# A nanobody against the helix and strand surface of a SchA/CurD-like protein

The nanobody covered a surface of the SchA/CurD-like domain-containing protein from Actinomycetes where helices lie beside beta strands. Both contribute hydrophobic side chains, with polar and charged residues nearby.

Target sequence: MGNLQRLAIMFRIKPGTEDKVKDLLANYSAPEYVAADGTRMVSTSVFMKGQTVVRMIEIDGNVPALMAHLSQDPNIQHVELELDKYVVEEDRRDASTPEGAREFFFRMGMEHVTTRRAPAGATA

Starting nanobody: QLQLVESGGGLVQAGGSMRLSCAASGSSFGYFMGWHRQAPGKQRELVAAIFLEWIYYDDSVKGRFTISRDNTKNTVYLQMNSLKVEDTAVYYCARLGFLLGGGNYWGQGTQVTVSS

A model of the two together, with the target as the first chain:
């Protein structure tokens, strides 16, 4: 296990696009789950309430290595380009601002508060 | 219109230092900026990256290379110290568009040649 990390983001979509976004995020083709350095995407989950979308990714390894790997996956690229049509303007990255990537993360990124896991073999 | 322009490459002796710069225009500067390299006959590989507050270095460059960014200039840097002949490659700056990024953008590349 060694380096298990969790990343979550929250963003808003345009009114009336909820079903389109659900379909897009539920039905894209799976990427390769393991990056070249051995970093692995353990899981990813998407939740929605109204116009608010939350994605969580569980990562075993180096976060930037996985993100670089996923960003180059053609299925992920397609999903990201389609999703960009539905995300409200203020929740998209504005690289020309003086606040930069750090401020982007604080707008969209979610603080990881805790994770609890049942012991191995625990079932009802 | 989004552009990434690398500069600072060239010829350097082994053991030397070189600083690469990557200037972003428009909204090409983002939360995920990185440096990749491609040596002749090899696949392009990730060298260093900044994703939000996380920093990554490939094992082959740890302790020798430092990535940094200046958000007021929309510029990412790669400081390369203790250069080795095997660091010879074309170095590409990238803005990667995962997690609401709006697509990937690559620079044209800058050649780094390390002579023995």
């Amino acid at each position: 296990m060694g380096n298990l990390q969790r990343l979550a983001i929250m963003f808003r979509i345009k009114p009336g696009t909820e079903d389109k976004v659900k379909d897009l995020l539920a039905n894209y083709s799976a990427p390769e789950y393991v990056a070249a350095d051995g970093t692995r995407m353990v899981s990813t989950s998407v939740f929605m309430k109204g116009q608010t979308v939350v994605r969580m990714i569980e990562i075993d390894g180096n976060v930037p290595a996985l993100m670089a790997h996923l960003s180059q996956d053609p299925n992920i690229q397609h999903v990201e380009l389609e999703l960009d049509k539905y995300v409200v303007e203020e929740d998209r990255r504005d690289a020309s601002t003086p606040e930069g990537a750090r401020e982007f993360f604080f707008r969209m990124g979610m603080e990881h508060v805790t994770t609890r896991r049942a012991p191995a073999g625990a079932t009802a | 219109q989004l552009q990434l322009v690398e500069s600072g490459g060239g010829l350097v002796q082994a053991g030397g230092s070189m600083r690469l710069s990557c200037a972003a225009s428009g909204s090409s500067f983002g939360y995920f900026m990185g440096w990749h390299r491609q040596a002749p006959g090899k696949q392009r590989e990730l060298v260093a990256a900044i994703f939000l507050e996380w920093i990554y270095y490939d094992d082959s460059v740890k302790g020798r290379f430092t990535i940094s960014r200046d958000n007021t200039k929309n510029t990412v840097y790669l400081q390369m110290n203790s250069l080795k002949v095997e660091d010879t490659a074309v170095y590409y700056c990238a803005r990667l568009g995962f997690l609401l990024g709006g697509g990937n953008y690559w620079g044209q590349g800058t050649q780094v040649t390390v002579s023995s």

Every structure and every verdict on binding here came from prediction, and none from measurement. Residues are numbered sequentially along each chain, without an antibody numbering scheme.

At the start, CDR3 laid F98, L99 and L100 against target residues including I9, I57, M67 and I76. CDR2 covered the target's N62 to A65 with aromatic side chains, and CDR1 reached its R93 and F104. Each candidate was made from the current lead, the best design up to that point, and compared with it.

## 1. F to Y at position 98

With F to Y at position 98 in CDR3, the modelled interface deteriorated. The phenylalanine had sat among the target's I57, M67, L70, S71 and I76. An added hydroxyl may have been awkward to bury with the loop as it then stood, but the candidate could not be placed reliably enough to tell.

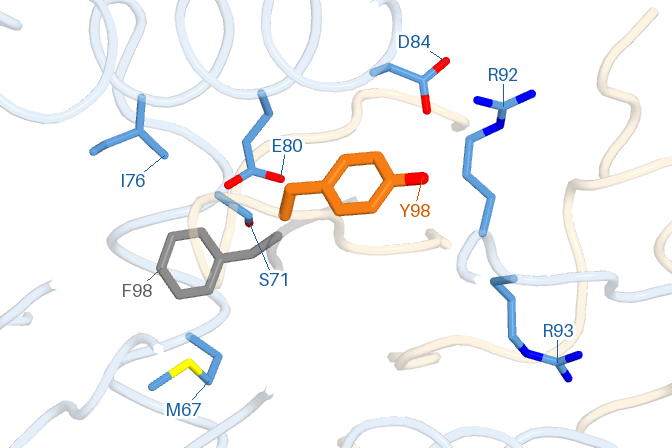
F to Y at position 98, overlaid on the earlier pose, with the old side chain gray, the new one orange, and target residues including M67, S71 and I76 blue. Throughout, dashed lines are the polar contacts of just the one model drawn; only those that persist from model to model count as bonds in the text.

## 2. N to D at position 104

The edit N to D at position 104 made the modelled interface deteriorate. This CDR3 asparagine had rested on target S71 and hydrogen-bonded to its backbone. Aspartate has nearly the same shape but is charged and cannot donate a hydrogen bond, which may explain why no dependable pose emerged.

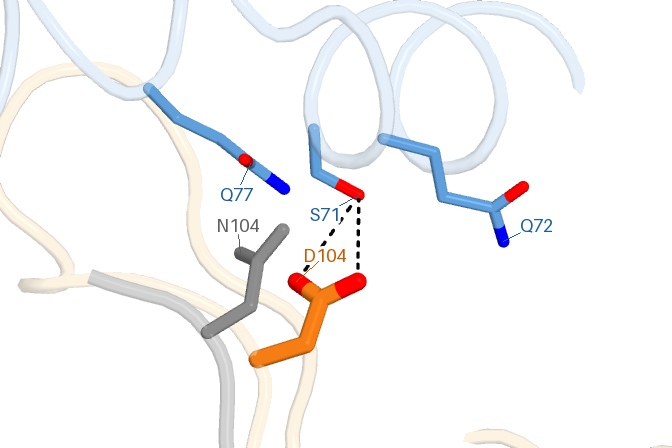
N to D at position 104, beside target S71, Q72 and Q77.

## 3. S to I at position 28

In CDR1, S to I at position 28 brought a deterioration of the modelled interface. The serine had only grazed target A95, and the isoleucine candidate's placement was uncertain. So marginal a contact does not explain the result.

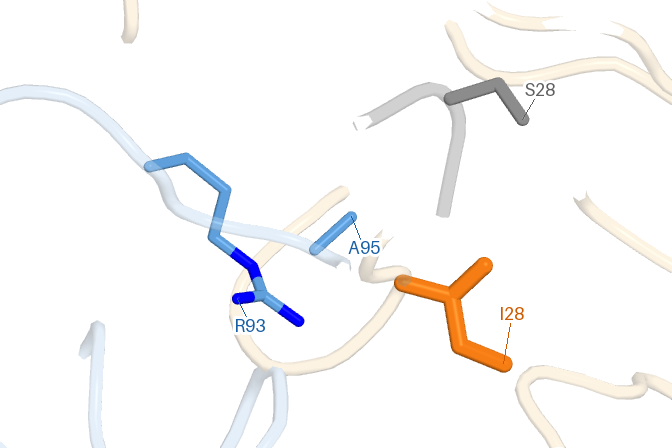
S to I at position 28, overlaid on the earlier pose near target R93 and A95.

## 4. N to A at position 104

This candidate carried N to A at position 104, and its modelled interface deteriorated, leaving no trustworthy pose. Alanine removed the amide that had bonded to target S71 without adding a charge. Taken with the aspartate result, this suggested that the amide itself mattered.

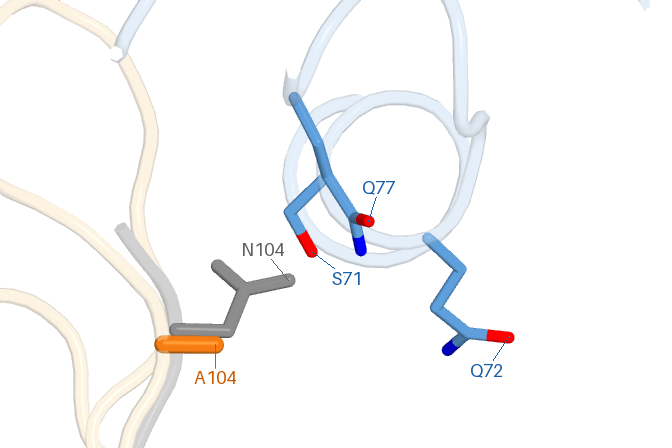
N to A at position 104, with target S71, Q72 and Q77.

## 5. S to V at position 28, F to Y at 98 and L to F at 99

Three edits came together: S to V at position 28, F to Y at position 98 and L to F at position 99. The modelled interface improved, and this candidate became the current lead.

L99 had packed against target I9 and made a backbone hydrogen bond to E80. The larger F99 lacked that bond but spread across the target's strands, touching L7, A8, I9, R55, M56 and I57, as well as helical M67. Y98 kept the old ring's neighbours, adding target E80 and a backbone bond to S71, while V28 made no lasting contact. Elsewhere, binder F32 and F51 gave up some packing as L96 and W106 gained some.

Better coverage of the strands by F99 is a plausible cause, though no edit was isolated. The tyrosine that had hurt alone was at least tolerated in this company.

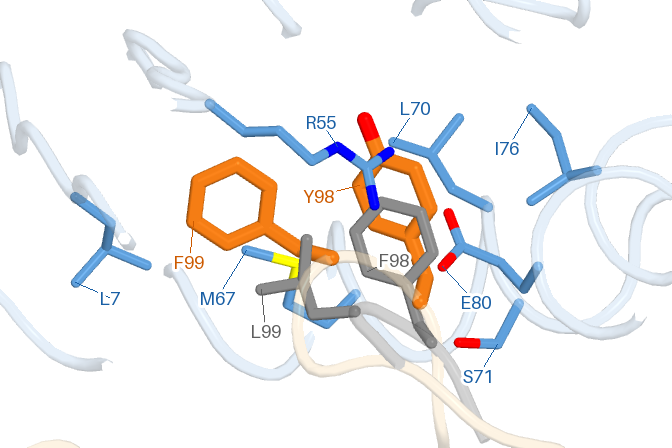
F to Y at position 98 and L to F at position 99, among target L7, R55, M67, S71 and E80.

## 6. F to W at position 32

After F to W at position 32, the modelled interface deteriorated sharply. The CDR1 phenylalanine had lain against target V63 and M67. The bulkier indole probably lacked room beside that helix, although there was no reliable pose to confirm a clash.

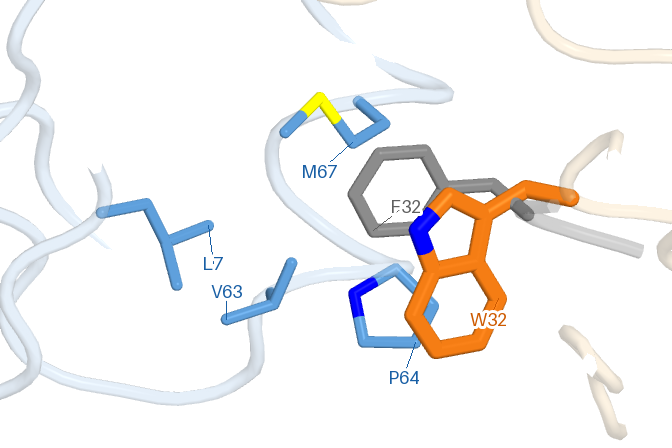
F to W at position 32, near target L7, V63, P64 and M67.

## 7. F to R at position 29

Changing F to R at position 29 improved the modelled interface, and the edit was carried forward. The phenylalanine had leaned on target F106. Arginine preserved that contact and added a salt bridge to target E103, while binder F32 and F51 regained helix contacts. A long aliphatic stem with a positive tip seemed well suited to a spot where an aromatic residue adjoins an acid.

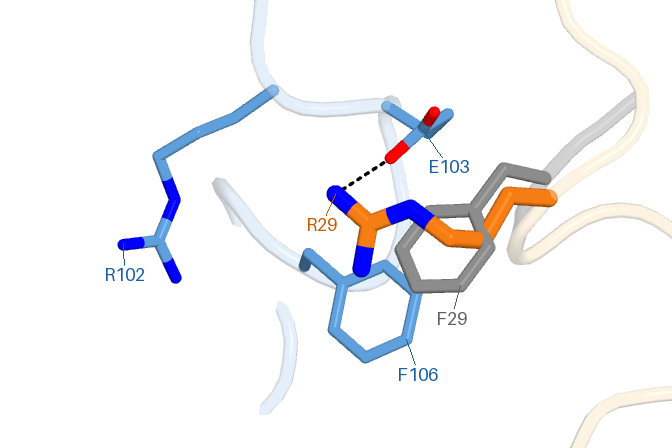
F to R at position 29, with target R102, E103 and F106.

## 8. S to N at position 27

The modelled interface deteriorated with S to N at position 27. The serine had no consistent partner, whereas asparagine reached target A101. The contacts leave the loss unexplained, but they show that touching more of the target need not help.

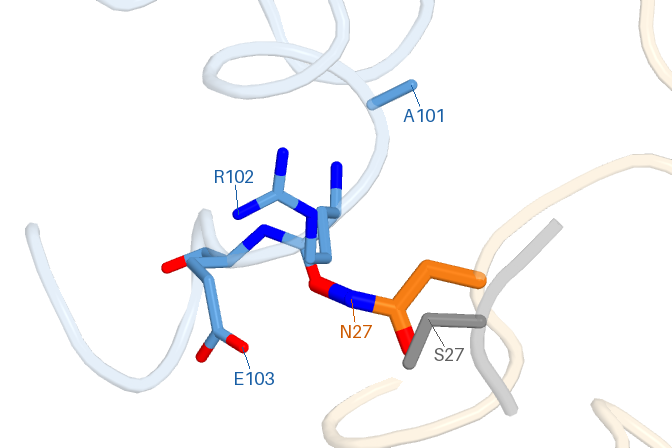
S to N at position 27, beside target A101, R102 and E103.

## 9. F to Y at position 99

The edit F to Y at position 99 caused a large deterioration in the modelled interface. In the current lead, F99 lay on the strands around target L7, I9 and I57, with its backbone bonded to E80. The tyrosine candidate found no convincing placement. Its hydroxyl may have had neither space nor a hydrogen-bonding partner in this largely nonpolar site.

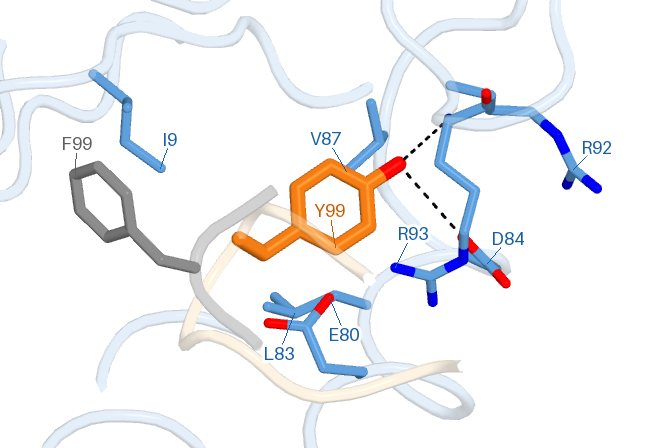
F to Y at position 99, with target I9, E80, L83, D84 and R93.

## 10. S to N at position 27, L to T at 52 and F to D at 99

When S to N at position 27, L to T at position 52 and F to D at position 99 were combined, the modelled interface deteriorated severely and the pose became unreliable. L52 in CDR2 had contacted target F105 and F106, which the shorter, more polar threonine would probably cover less well. Aspartate at 99 would put a charge where a ring had met the hydrophobic strands. Either could have been costly, and the edit at 27 had already been unfavorable alone.

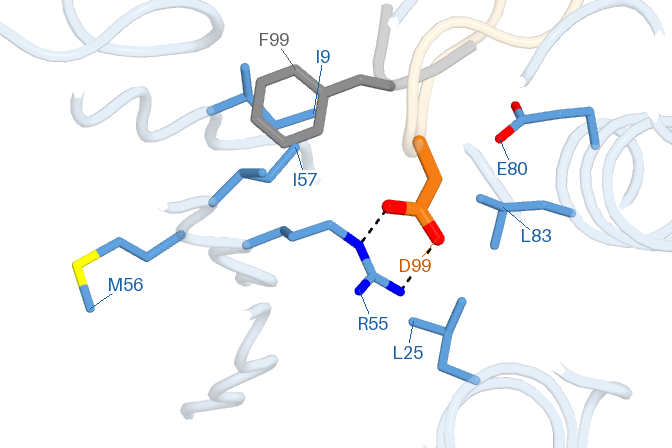
F to D at position 99, among target I9, R55, M56, I57 and E80.

## 11. L to W at position 100

With L to W at position 100, the modelled interface deteriorated greatly. The CDR3 leucine had touched both M67 and F105 of the target. The new candidate's contacts were uncertain, but a space that suited leucine may have been too tight for a rigid double ring.

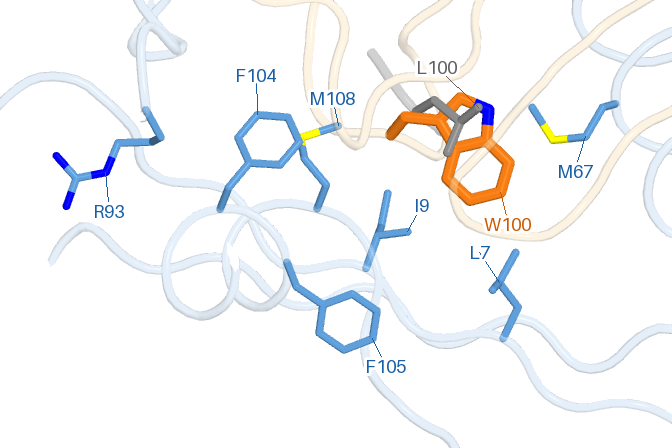
L to W at position 100, near target L7, I9, M67, F104 and F105.

## 12. S to Y at position 27, L to Y at 52 and G to F at 102

This candidate joined S to Y at position 27, L to Y at position 52 and G to F at position 102. Its modelled interface deteriorated markedly, with no credible pose. Previously S27 had lacked a stable contact, L52 had lain on target F105 and F106, and the backbone of G102 had bonded to target D84. Glycine permits backbone angles that phenylalanine resists, so CDR3 may have been distorted, but the added bulk at 27 or 52 could also have been responsible.

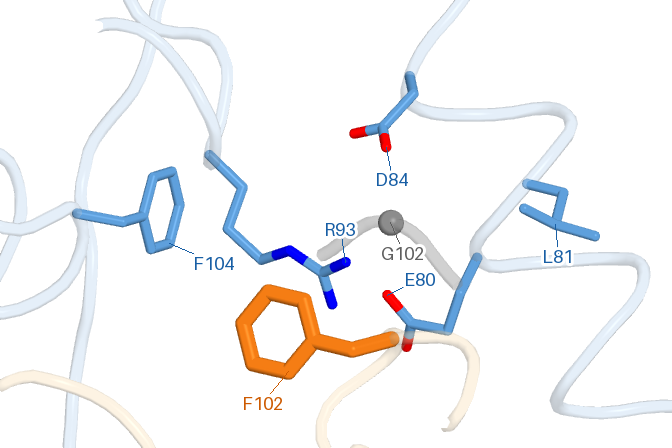
G to F at position 102, overlaid on the earlier pose with target E80, L81, D84, R93 and F104.

## 13. F to V at position 32, L to F at 96 and Y to F at 98

Together, F to V at position 32, L to F at position 96 and Y to F at position 98 improved the modelled interface. All three passed into the current lead.

The smaller V32 kept target P64 and exchanged A68 for M67. F96 held the leucine's contacts with target A68 and S71 and extended to Q72. F98 retained all of the tyrosine's partners, including the backbone bond to S71, so the hydroxyl appeared dispensable. Binder A49 and F51 also settled against target P64, though F99 lost its backbone bond to E80. Shrinking one side chain while enlarging another may have seated the nanobody better along this helix, but the contributions could not be separated.

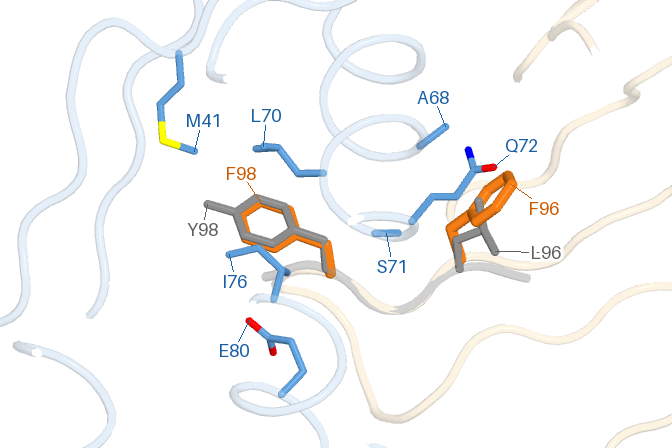
Y to F at position 98 and L to F at position 96, with target M41, A68, L70, S71, Q72 and I76.

## 14. Y to R at position 31

An improvement in the modelled interface followed Y to R at position 31, making this candidate the current lead. The tyrosine had hydrogen-bonded to the backbone of target R93. Arginine kept that bond and added a salt bridge to target E103. Meanwhile the backbone of binder F99 gained bonds to target E80 and R93, and binder F51 slipped off P64. With its positive charge and several hydrogen-bond donors, arginine probably helped by engaging a target loop and helix at once.

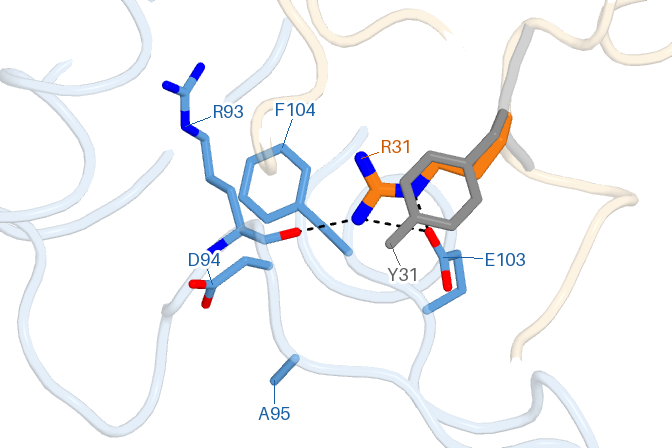
Y to R at position 31, beside target R93, D94, A95, E103 and F104.

## 15. R to L at position 29, F to I at 99 and L to I at 100

The modelled interface deteriorated steeply with R to L at position 29, F to I at position 99 and L to I at position 100. L29 lost the arginine's hold on target F106. I99 still touched target I9, R55 and I57 but no longer reached L7, A8 or M67, and its backbone bonded to R55 in place of R93. I100 left target M67 and F105 and merely brushed I9 and M108.

The unedited binder R31 also lost its links to R93 and E103. Although no single edit could be blamed, hydrophobicity without the same reach and shape appeared insufficient.

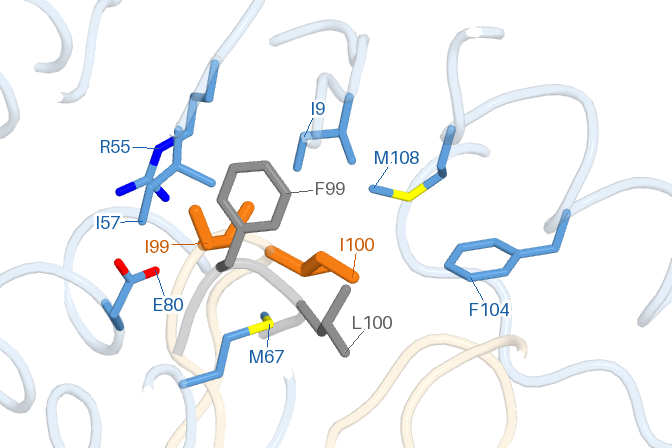
F to I at position 99 and L to I at position 100, among target I9, R55, I57, M67 and M108.

## 16. G to H at position 97

On changing G to H at position 97, the modelled interface deteriorated substantially, and the nanobody could not be positioned with confidence. The glycine had only skimmed target S71 and E80. Its value may have lain in taking up little room and letting CDR3 bend to place the neighbouring rings.

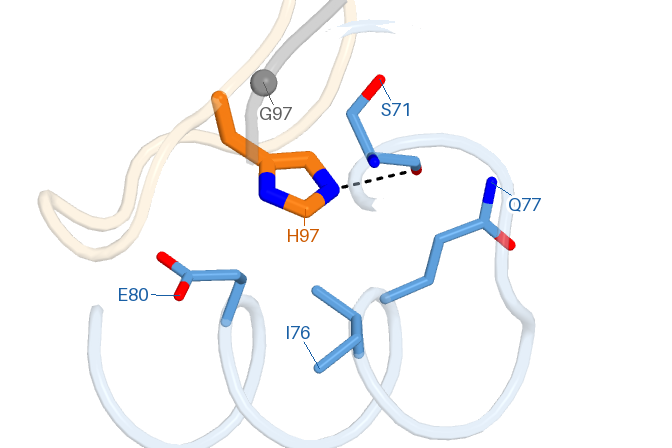
G to H at position 97, near target S71, I76, Q77 and E80.

## The best design and what this target wants

Candidate 14 was the best overall, with a confidently predicted interface that was greatly improved over the start. It differed from the starting nanobody by V28, R29, R31, V32, F96 and F99.

Final nanobody: QLQLVESGGGLVQAGGSMRLSCAASGSVRGRVMGWHRQAPGKQRELVAAIFLEWIYYDDSVKGRFTISRDNTKNTVYLQMNSLKVEDTAVYYCARFGFFLGGGNYWGQGTQVTVSS

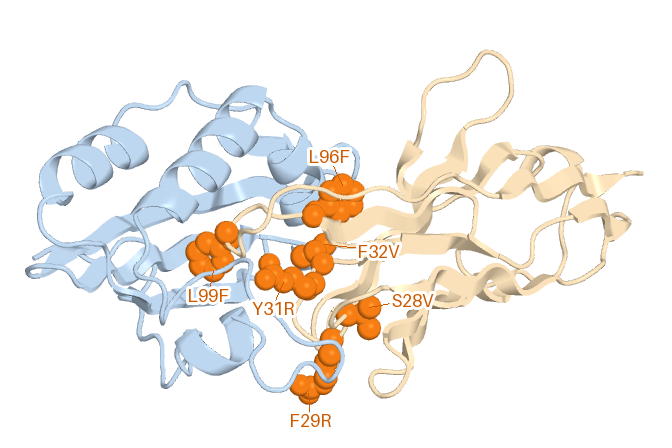
The whole final complex, with the target pale blue, the binder pale orange and the side chains that differ from the start as orange spheres.

The predictions favor a closely fitted hydrophobic CDR3: F99 on the target's strands, F98 among its M41, I57, L70 and I76, F96 along the helix at A68 to Q72, and L100 against M67 and F105. In support, binder V32, F51, W54 and Y56 cover the region around target P64, and binder L52 meets F105 and F106. The choices of V28, V32 and F96 are less certain, since they were only tested alongside other edits.

Around that core, the predictions favor specific polar groups. Arginine suits binder positions 29 and 31 near target E103, although in the final model only R31 held the salt bridge, with R29 resting on F106. Binder position 104 is best served by asparagine's amide against target S71, and glycine is preferred at 97 and possibly 102.

The edits to avoid, on the same computed evidence, are tryptophan at binder positions 32 or 100, a hydroxyl on the ring at 99, isoleucine at 28 and asparagine at 27. Aspartate or isoleucine at 99 and replacements for L52 also warrant caution, though they were seen only in combinations.